Side chain substitutions in a nanobody against a bacterial UPF0311 protein

The starting design is a 123-residue nanobody with no reliably predicted position on its target, the bacterial UPF0311 protein ABS87_12195. Structures and outcomes alike are computed, so a prediction, not an experiment, decides how each design ranks.

The target sequence, possibly one domain of the protein: MRELRWRPLMTFFLDITPPYNLGKTPTADRRIAALPGGYFEGERLRGTILPSGSDWQVVRSDGAWVIDVRTLLETDDGALIGMRYQGLRHGDPEVLAAIAGGAAVSPLAYYMRITTSFETASEKYGWLNRVIGVAHGHRLQNGAIYNVFEIA

The starting nanobody: QVQLQESGGGLVQAGGSLRLSCAASGQTSLILEMGWFRQAPGKEREFVALIYLGFNITYYADSVQGRFTISRDNAETTVYLQMNSLKPEDTAVYYCAAEQVDEEDPLELYVYWGQGTQVTVSS

Predicted complex (target, then binder):
Amino acid sequence: MRELRWRPLMTFFLDITPPYNLGKTPTADRRIAALPGGYFEGERLRGTILPSGSDWQVVRSDGAWVIDVRTLLETDDGALIGMRYQGLRHGDPEVLAAIAGGAAVSPLAYYMRITTSFETASEKYGWLNRVIGVAHGHRLQNGAIYNVFEIA
Amino acid sequence: QVQLQESGGGLVQAGGSLRLSCAASGQTSLILEMGWFRQAPGKEREFVALIYLGFNITYYADSVQGRFTISRDNAETTVYLQMNSLKPEDTAVYYCAAEQVDEEDPLELYVYWGQGTQVTVSS
Repeated sequence: MRELRWRPLMTFFLDITPPYNLGKTPTADRRIAALPGGYFEGERLRGTILPSGSDWQVVRSDGAWVIDVRTLLETDDGALIGMRYQGLRHGDPEVLAAIAGGAAVSPLAYYMRITTSFETASEKYGWLNRVIGVAHGHRLQNGAIYNVFEIA
Repeated sequence: QVQLQESGGGLVQAGGSLRLSCAASGQTSLILEMGWFRQAPGKEREFVALIYLGFNITYYADSVQGRFTISRDNAETTVYLQMNSLKPEDTAVYYCAAEQVDEEDPLELYVYWGQGTQVTVSS
């Protein structure tokens, strides 16, 4: 089969603080942002994002921004689900600089895509342990919103 | 295969108000966000406002913050732009836009545009 099969998984909004600028370390031009909360909703799960994670961003030499998040979801019925996602944000340098400065930027002006994975001890949500998601996202003034699709 | 129909443009005096509407039809279930852009003569098209349909989260250009409000009709895929305290600088053709996920590839986004509606603000 040479067809990709997918279905909607969830939409999530993630609060993101302005990042701390570590500068050019031996490893990367690094930014780190705290993730104080958020929420998620889909057909099969919904709940809140706990204030437990961070975004370990890299500004690459070609101008792309690497997104690298680990955080924790709590479902409305109390299950805990670890979520990790990685991806890229890129576009014209002026657009990327405006986003980094907290300015309002059209989602049509740039590229933002991630992949997601999950882990949980919950029996009810245990199927998430076997899911890889893909998402497109948009950077908002105080966070980001993502629409996640599971690869079927 | 989403069609966008704008309405509500017109002539208004400075300080006045207008309300634009954009109705989406066709395969609207994959629309993730809708918004408004504007283009004044001799200028590039610029972002005005956006609403994410998932949580009705709104986002505004700095130039319209506090004066314009984007909203949606939960029963239909229709988005509104309430424009208050209009200035001559707001004169432009206003375009509705919708971002939709491709039915076969969730990493591909398509943008659909309306035909535009003229807003003219006289001093």

Residues are numbered sequentially along each chain, not by an antibody scheme. Each trial alters the current lead, the best design so far, and is compared with it.

Trial 1 changes Tyr52 to Leu in the binder's CDR2 loop, replacing an aromatic ring with a branched side chain. Without a settled pose, the tyrosine has no contacts to describe. The design ranks about the same and remains unplaced, so the substitution is dropped.

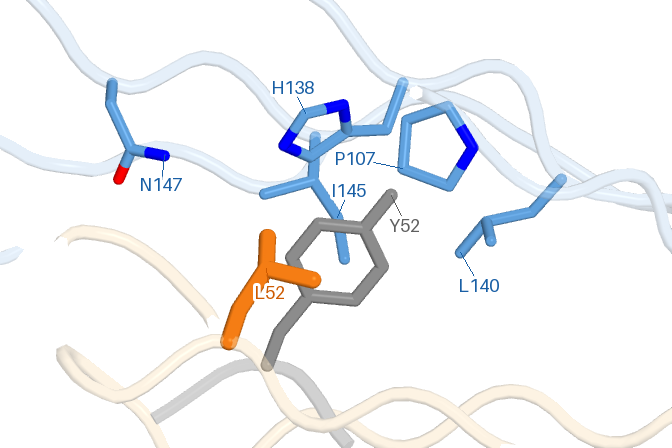
Binder Tyr52 to Leu, with the old side chain gray, the new one orange, and target residues including His138, Leu140 and Ile145 blue. Only one of the repeated predictions is pictured each time, with dashes for its possible hydrogen bonds; the description keeps to bonds found in a majority of the models.

Trial 2 pairs Phe55 to Tyr in CDR2 with Glu99 to Gln in CDR3, where neither old residue has known partners. The ranking hardly moves. Adding a hydroxyl and removing a charge leaves the pose uncertain.

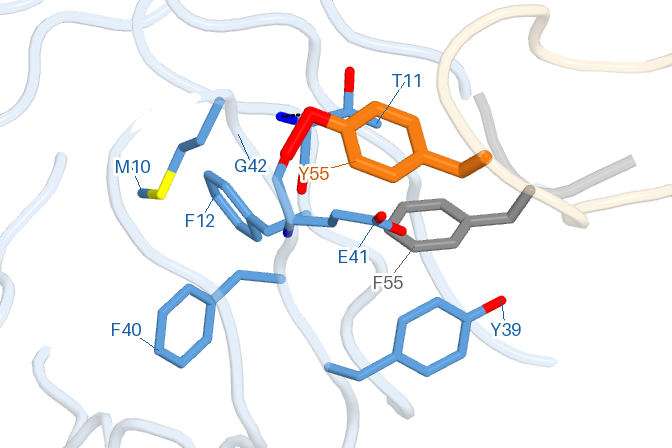
Binder Phe55 to Tyr, with target Thr11, Phe12, Tyr39 and Glu41.

Trial 3 alters two leucines with no assignable contacts, Leu30 to Ser in CDR1 and Leu107 to Ile in CDR3. It scores level with the start. One side chain becomes small and polar and the other branches differently, but no dependable interface appears.

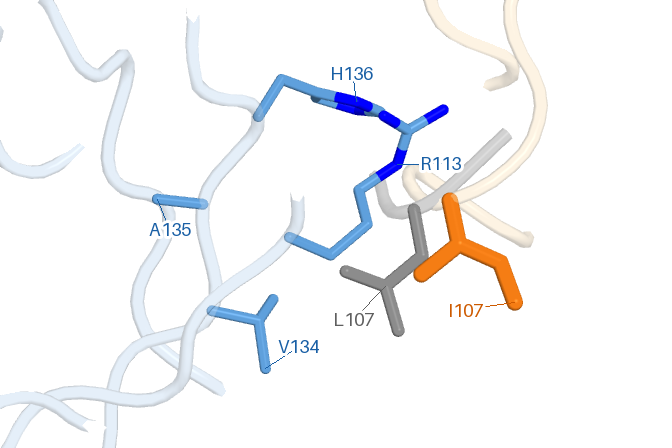
Binder Leu107 to Ile, with target Arg113, Val134, Ala135 and His136.

Trial 4 changes Leu50 to Ile in the still unplaced CDR2. There is no appreciable difference in rank. Moving the branch closer to the backbone does not settle the nanobody.

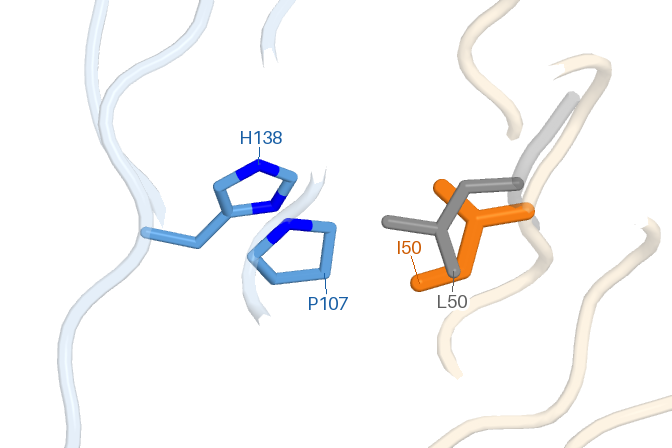
Binder Leu50 to Ile, with target Pro107 and His138.

Trial 5 combines Ile57 to Met in CDR2 with Leu109 to Val in CDR3, both at positions without defined partners. The result matches the current lead. Lengthening one hydrophobic side chain while shortening another yields no trustworthy pose.

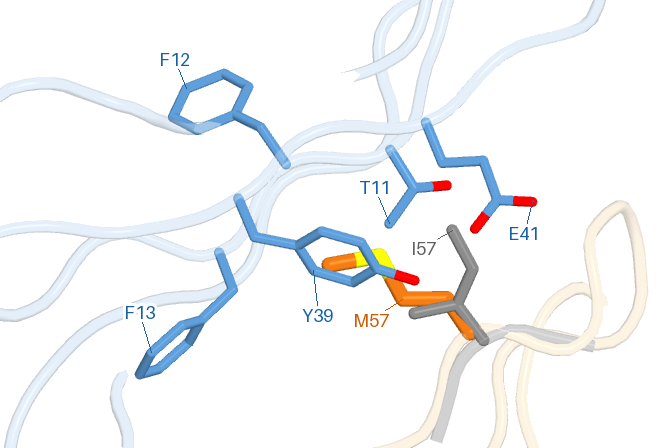
Binder Ile57 to Met, with the old binder overlaid on the new pose and target Phe12, Phe13 and Tyr39 drawn.

Trial 6 revisits that CDR2 isoleucine with Ile57 to Trp. This too ranks alongside the start. Even a large ring system fails to fix the pose, and the starting design remains the current lead.

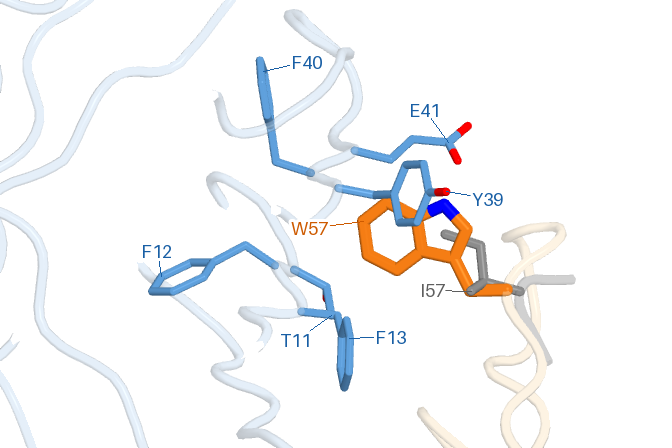
Binder Ile57 to Trp, with the old binder overlaid on the new pose and target Phe12, Tyr39 and Phe40 drawn.

Trial 7 changes Tyr52 to Phe, removing the hydroxyl from a CDR2 residue with no established contacts. The modelled interaction gets much stronger. The nanobody now has a confident placement, with its Phe52 against target His138, Leu140 and Ile145. Since leucine did not help here, a flat ring probably suits this largely hydrophobic patch of strands, though the contacts do not explain why losing the hydroxyl matters so much. This design becomes the current lead.

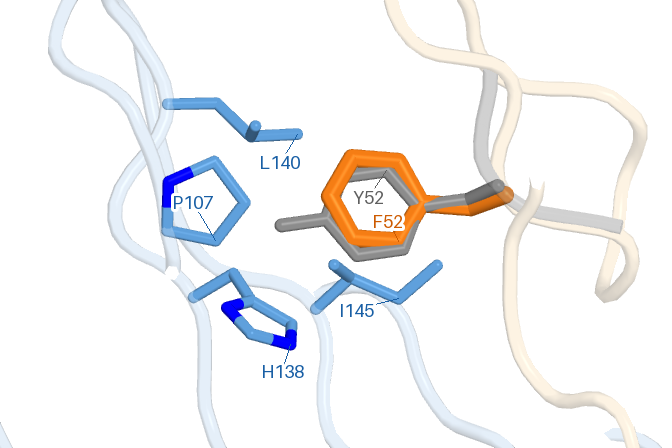
Binder Tyr52 to Phe, with target Pro107, His138, Leu140 and Ile145.

Trial 8 makes three substitutions: Leu32 to Ile in CDR1, and Val101 to Met and Leu109 to Ile in CDR3. Beforehand, Leu32 touches target His136, Asn147 and Phe149, Val101 meets target Trp6 and Phe149, and Leu109 rests on target His136. The variant scores below the current lead and is discarded. Of those target partners, Ile32 keeps only Asn147 and Met101 only Phe149, while Ile109 still reaches His136. Thinner packing against the target's rings is a plausible cause, suggesting that shape matters as well as hydrophobicity, but no single substitution can be blamed.

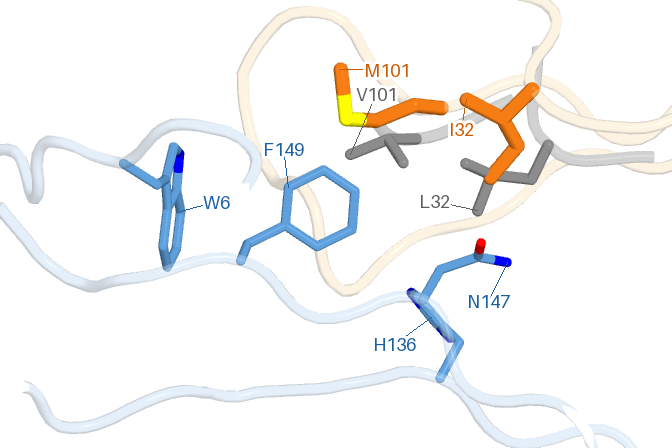
Binder Leu32 to Ile and Val101 to Met, with target Trp6, His136, Asn147 and Phe149.

Trial 9 joins Phe55 to Leu in CDR2 with Asp105 to Asn in CDR3. The phenylalanine lies across target Thr11, Phe12, Tyr39, Phe40 and Glu41, and the aspartate only grazes target Trp6. The pair ranks far better and is carried forward. Leu55 sits on target Thr11, Phe12, Phe13 and Tyr39, while Asn105 stays marginal. Elsewhere, binder Glu33 gains a hydrogen bond to target Asn147, binder Ile57 reaches target Ile145, and framework Asp62 hydrogen bonds to the backbone of target Ala104. The smaller leucine may let the nanobody seat more closely, although removing the aspartate's charge could also contribute.

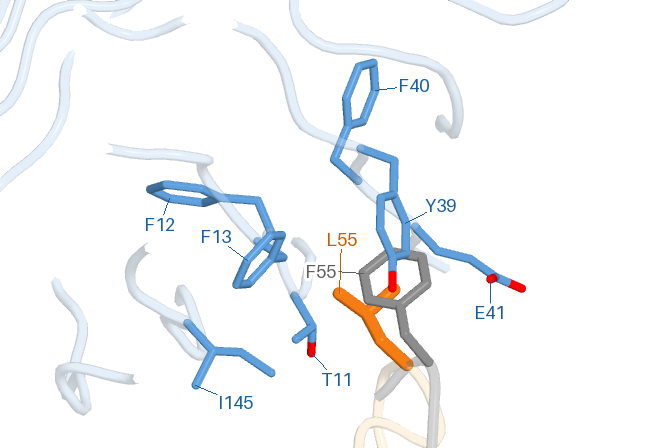
Binder Phe55 to Leu, with target Thr11, Phe12, Phe13 and Tyr39.

Trial 10 changes Glu33 to Lys, Phe52 to Leu and Leu109 to Pro, one in each binding loop. On the target, the glutamate hydrogen bonds to Asn147, the phenylalanine covers His138, Leu140 and Ile145, and the leucine touches His136. The modelled interaction becomes far weaker, and the current lead stands. No reliable pose survives. Reversing a charge, removing a ring and constraining the CDR3 backbone could each be responsible, and their effects cannot be separated.

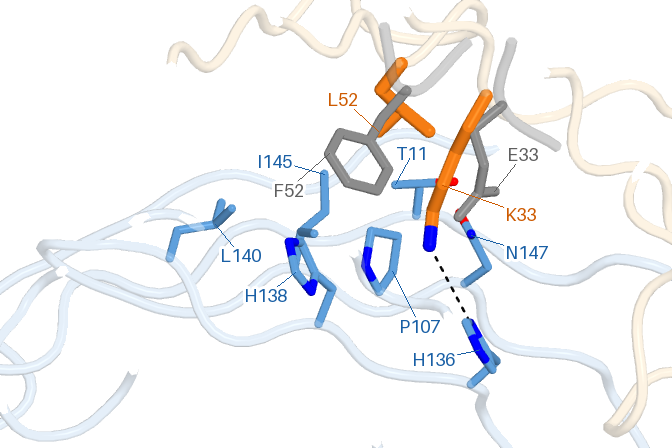
Binder Phe52 to Leu and Glu33 to Lys, with target His138, Leu140, Ile145 and Asn147.

Trial 11 changes Pro106 to Lys and Leu109 to His in CDR3. The proline nestles against target Leu4, Trp6 and Phe149, and its backbone hydrogen bonds to target His136, which the leucine also touches. This design scores far below the current lead and is set aside. Lys106 merely brushes target Trp6, while His109 contacts target Leu108 and His136. Binder Leu55 picks up target Phe40, but binder Leu32 loses target His136, binder Phe52 loses target Leu140, and a backbone hydrogen bond between binder Glu103 and target Trp6 disappears. A long, positive side chain may be unwelcome at 106, or a polar ring at 109 may disturb the neighboring packing.

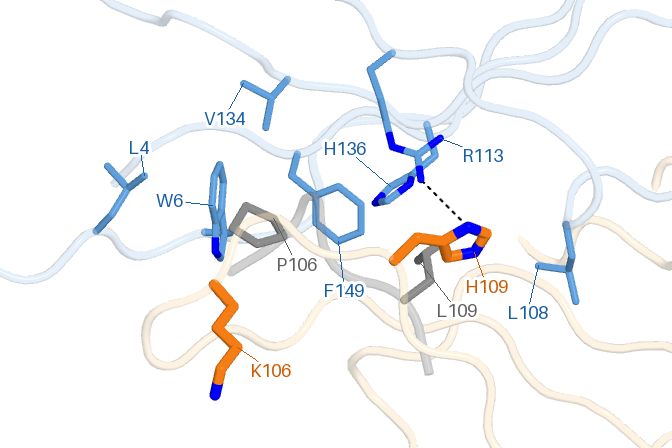
Binder Leu109 to His and Pro106 to Lys, with target Leu4, Trp6, Leu108, His136 and Phe149.

Trial 12 brings together Glu33 to Phe in CDR1, Phe52 to Tyr in CDR2 and Glu104 to Asp in CDR3. Glu33 holds the hydrogen bond to target Asn147, Phe52 lies on target His138, Leu140 and Ile145, and Glu104 skims target Leu4 and Trp6. The combination ranks better and becomes the current lead. Phe33 trades the hydrogen bond for packing against the target loop at Pro107 and Leu108. Tyr52 keeps the phenylalanine's partners, so the hydroxyl is tolerated in this setting, and Asp104 remains peripheral.

Framework Phe47 also gains target Ala104 and Val105, and binder Leu30 gains target Trp6. In exchange, binder Leu32, Glu103 and Leu107 lose their respective contacts with target Phe149, Trp6 and Ala135. Fuller hydrophobic coverage of the target loop is the likely benefit, though none of the three substitutions is tested alone.

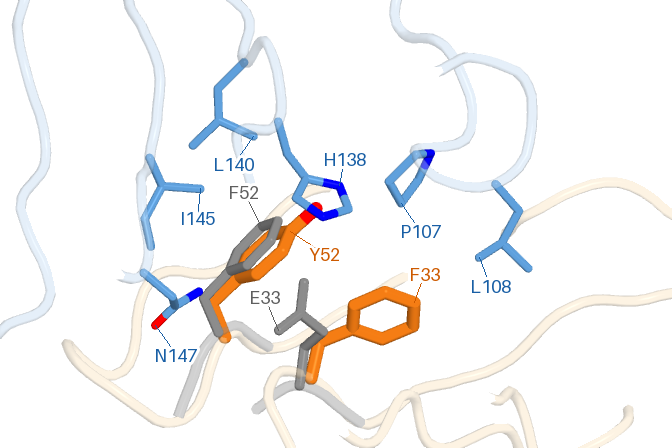
Binder Phe52 to Tyr and Glu33 to Phe, with target Pro107, Leu108, His138, Leu140 and Ile145.

Trial 13 changes Leu30 to Phe, where the CDR1 leucine leans on target Trp6. The ranking is essentially unchanged, so leucine stays. The ring reaches target Pro8 as well as Trp6, and binder Leu55 adds target Glu41. Extra contact does not automatically improve a design, perhaps because leucine already supplies the useful packing here.

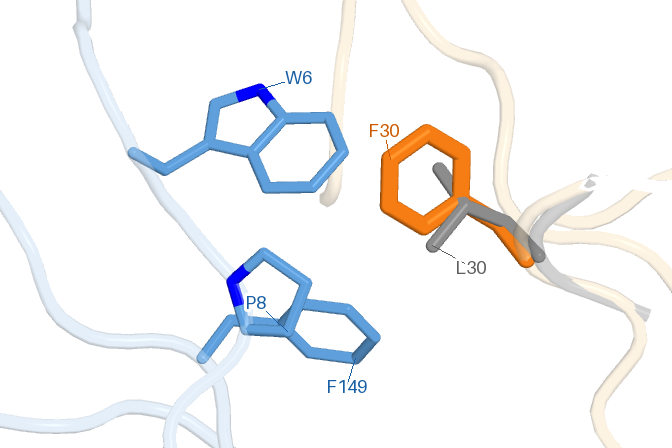
Binder Leu30 to Phe, with target Trp6, Pro8 and Phe149.

Trial 14 changes Tyr59 to Met in CDR2. The tyrosine touches target Ala104 and Leu140 and hydrogen bonds to the backbone of target Val105. The two designs come out about even, and tyrosine is retained. Methionine contacts target Ala104, Val105, His138 and Leu140 but lacks that hydrogen bond. Framework Phe47 also loses its packing on the target loop, and framework Asp62 its hydrogen bond there. The gains and losses appear to cancel.

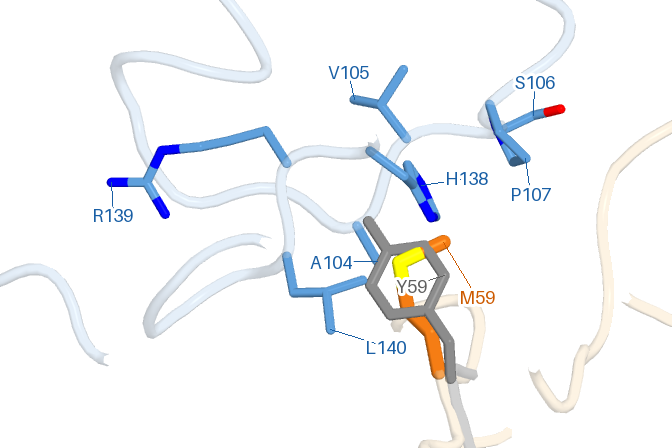
Binder Tyr59 to Met, with target Ala104, Val105, His138 and Leu140.

Trial 15 changes Pro106 to Asp, replacing the CDR3 residue that sits against target Leu4, Trp6 and Phe149 and bonds through its backbone to target His136. It scores on a par with the current lead and is not adopted. Aspartate loses the hydrogen bond and makes only glancing contact with target Leu4 and Trp6. However, binder Val101 now meets target Trp6, and binder Leu107 leaves target Val134 for Trp6 and Phe149. These neighbors seem to compensate, which suggests that losing proline does not by itself explain trial 11.

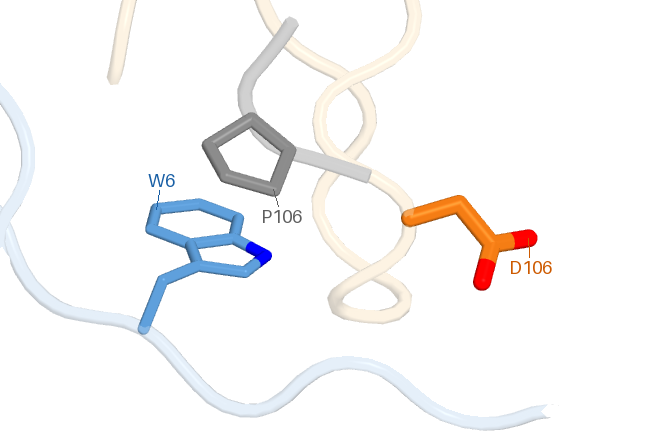
Binder Pro106 to Asp, with the old binder overlaid on the new pose and target Trp6 drawn.

The best design overall comes from trial 12. It ranks far above the start and has a confidently predicted interface. Its net substitutions are Glu33 to Phe, Phe55 to Leu, Glu104 to Asp and Asp105 to Asn, with position 52 back at tyrosine.

Its sequence: QVQLQESGGGLVQAGGSLRLSCAASGQTSLILFMGWFRQAPGKEREFVALIYLGLNITYYADSVQGRFTISRDNAETTVYLQMNSLKPEDTAVYYCAAEQVDEDNPLELYVYWGQGTQVTVSS

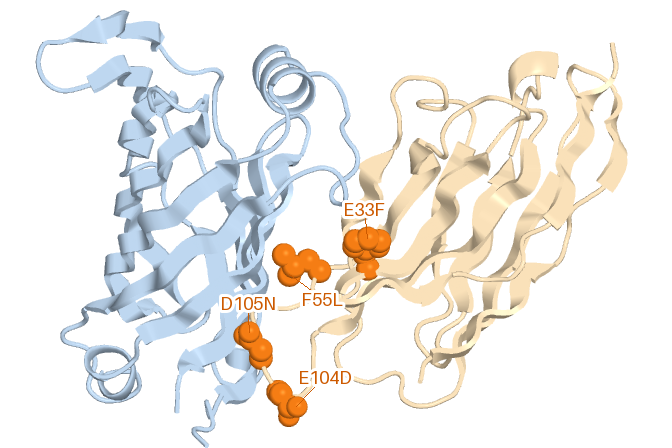
The whole final complex, with the target pale blue, the binder pale orange and side chains that differ from the start as orange spheres.

Against this target, the predictions favor a mostly hydrophobic binder surface spanning the strands and the loop from Ala104 to Leu108. On the strands, they favor an aromatic ring at binder position 52 over target His138, Leu140 and Ile145, and leucine at binder position 55 beside target Phe12, Phe13 and Tyr39, a choice tested only together with binder Asn105. On the loop, the preferred design uses binder Phe33 and Tyr59, supported by framework Phe37, Phe47 and Trp113, with Tyr59 and framework Asp62 hydrogen bonding to the target backbone.

The predictions also favor keeping target Trp6, His136 and Phe149 covered by nonpolar side chains, here binder Leu30, Leu32, Val101, Pro106 and Leu109. Binder positions 30, 59 and 106 accept Phe, Met and Asp respectively, without gain. The binder combinations to avoid, each judged only as a group, are Ile32 with Met101 and Ile109, Lys33 with Leu52 and Pro109, and Lys106 with His109. All three replace Leu109, so keeping that leucine is the cautious choice.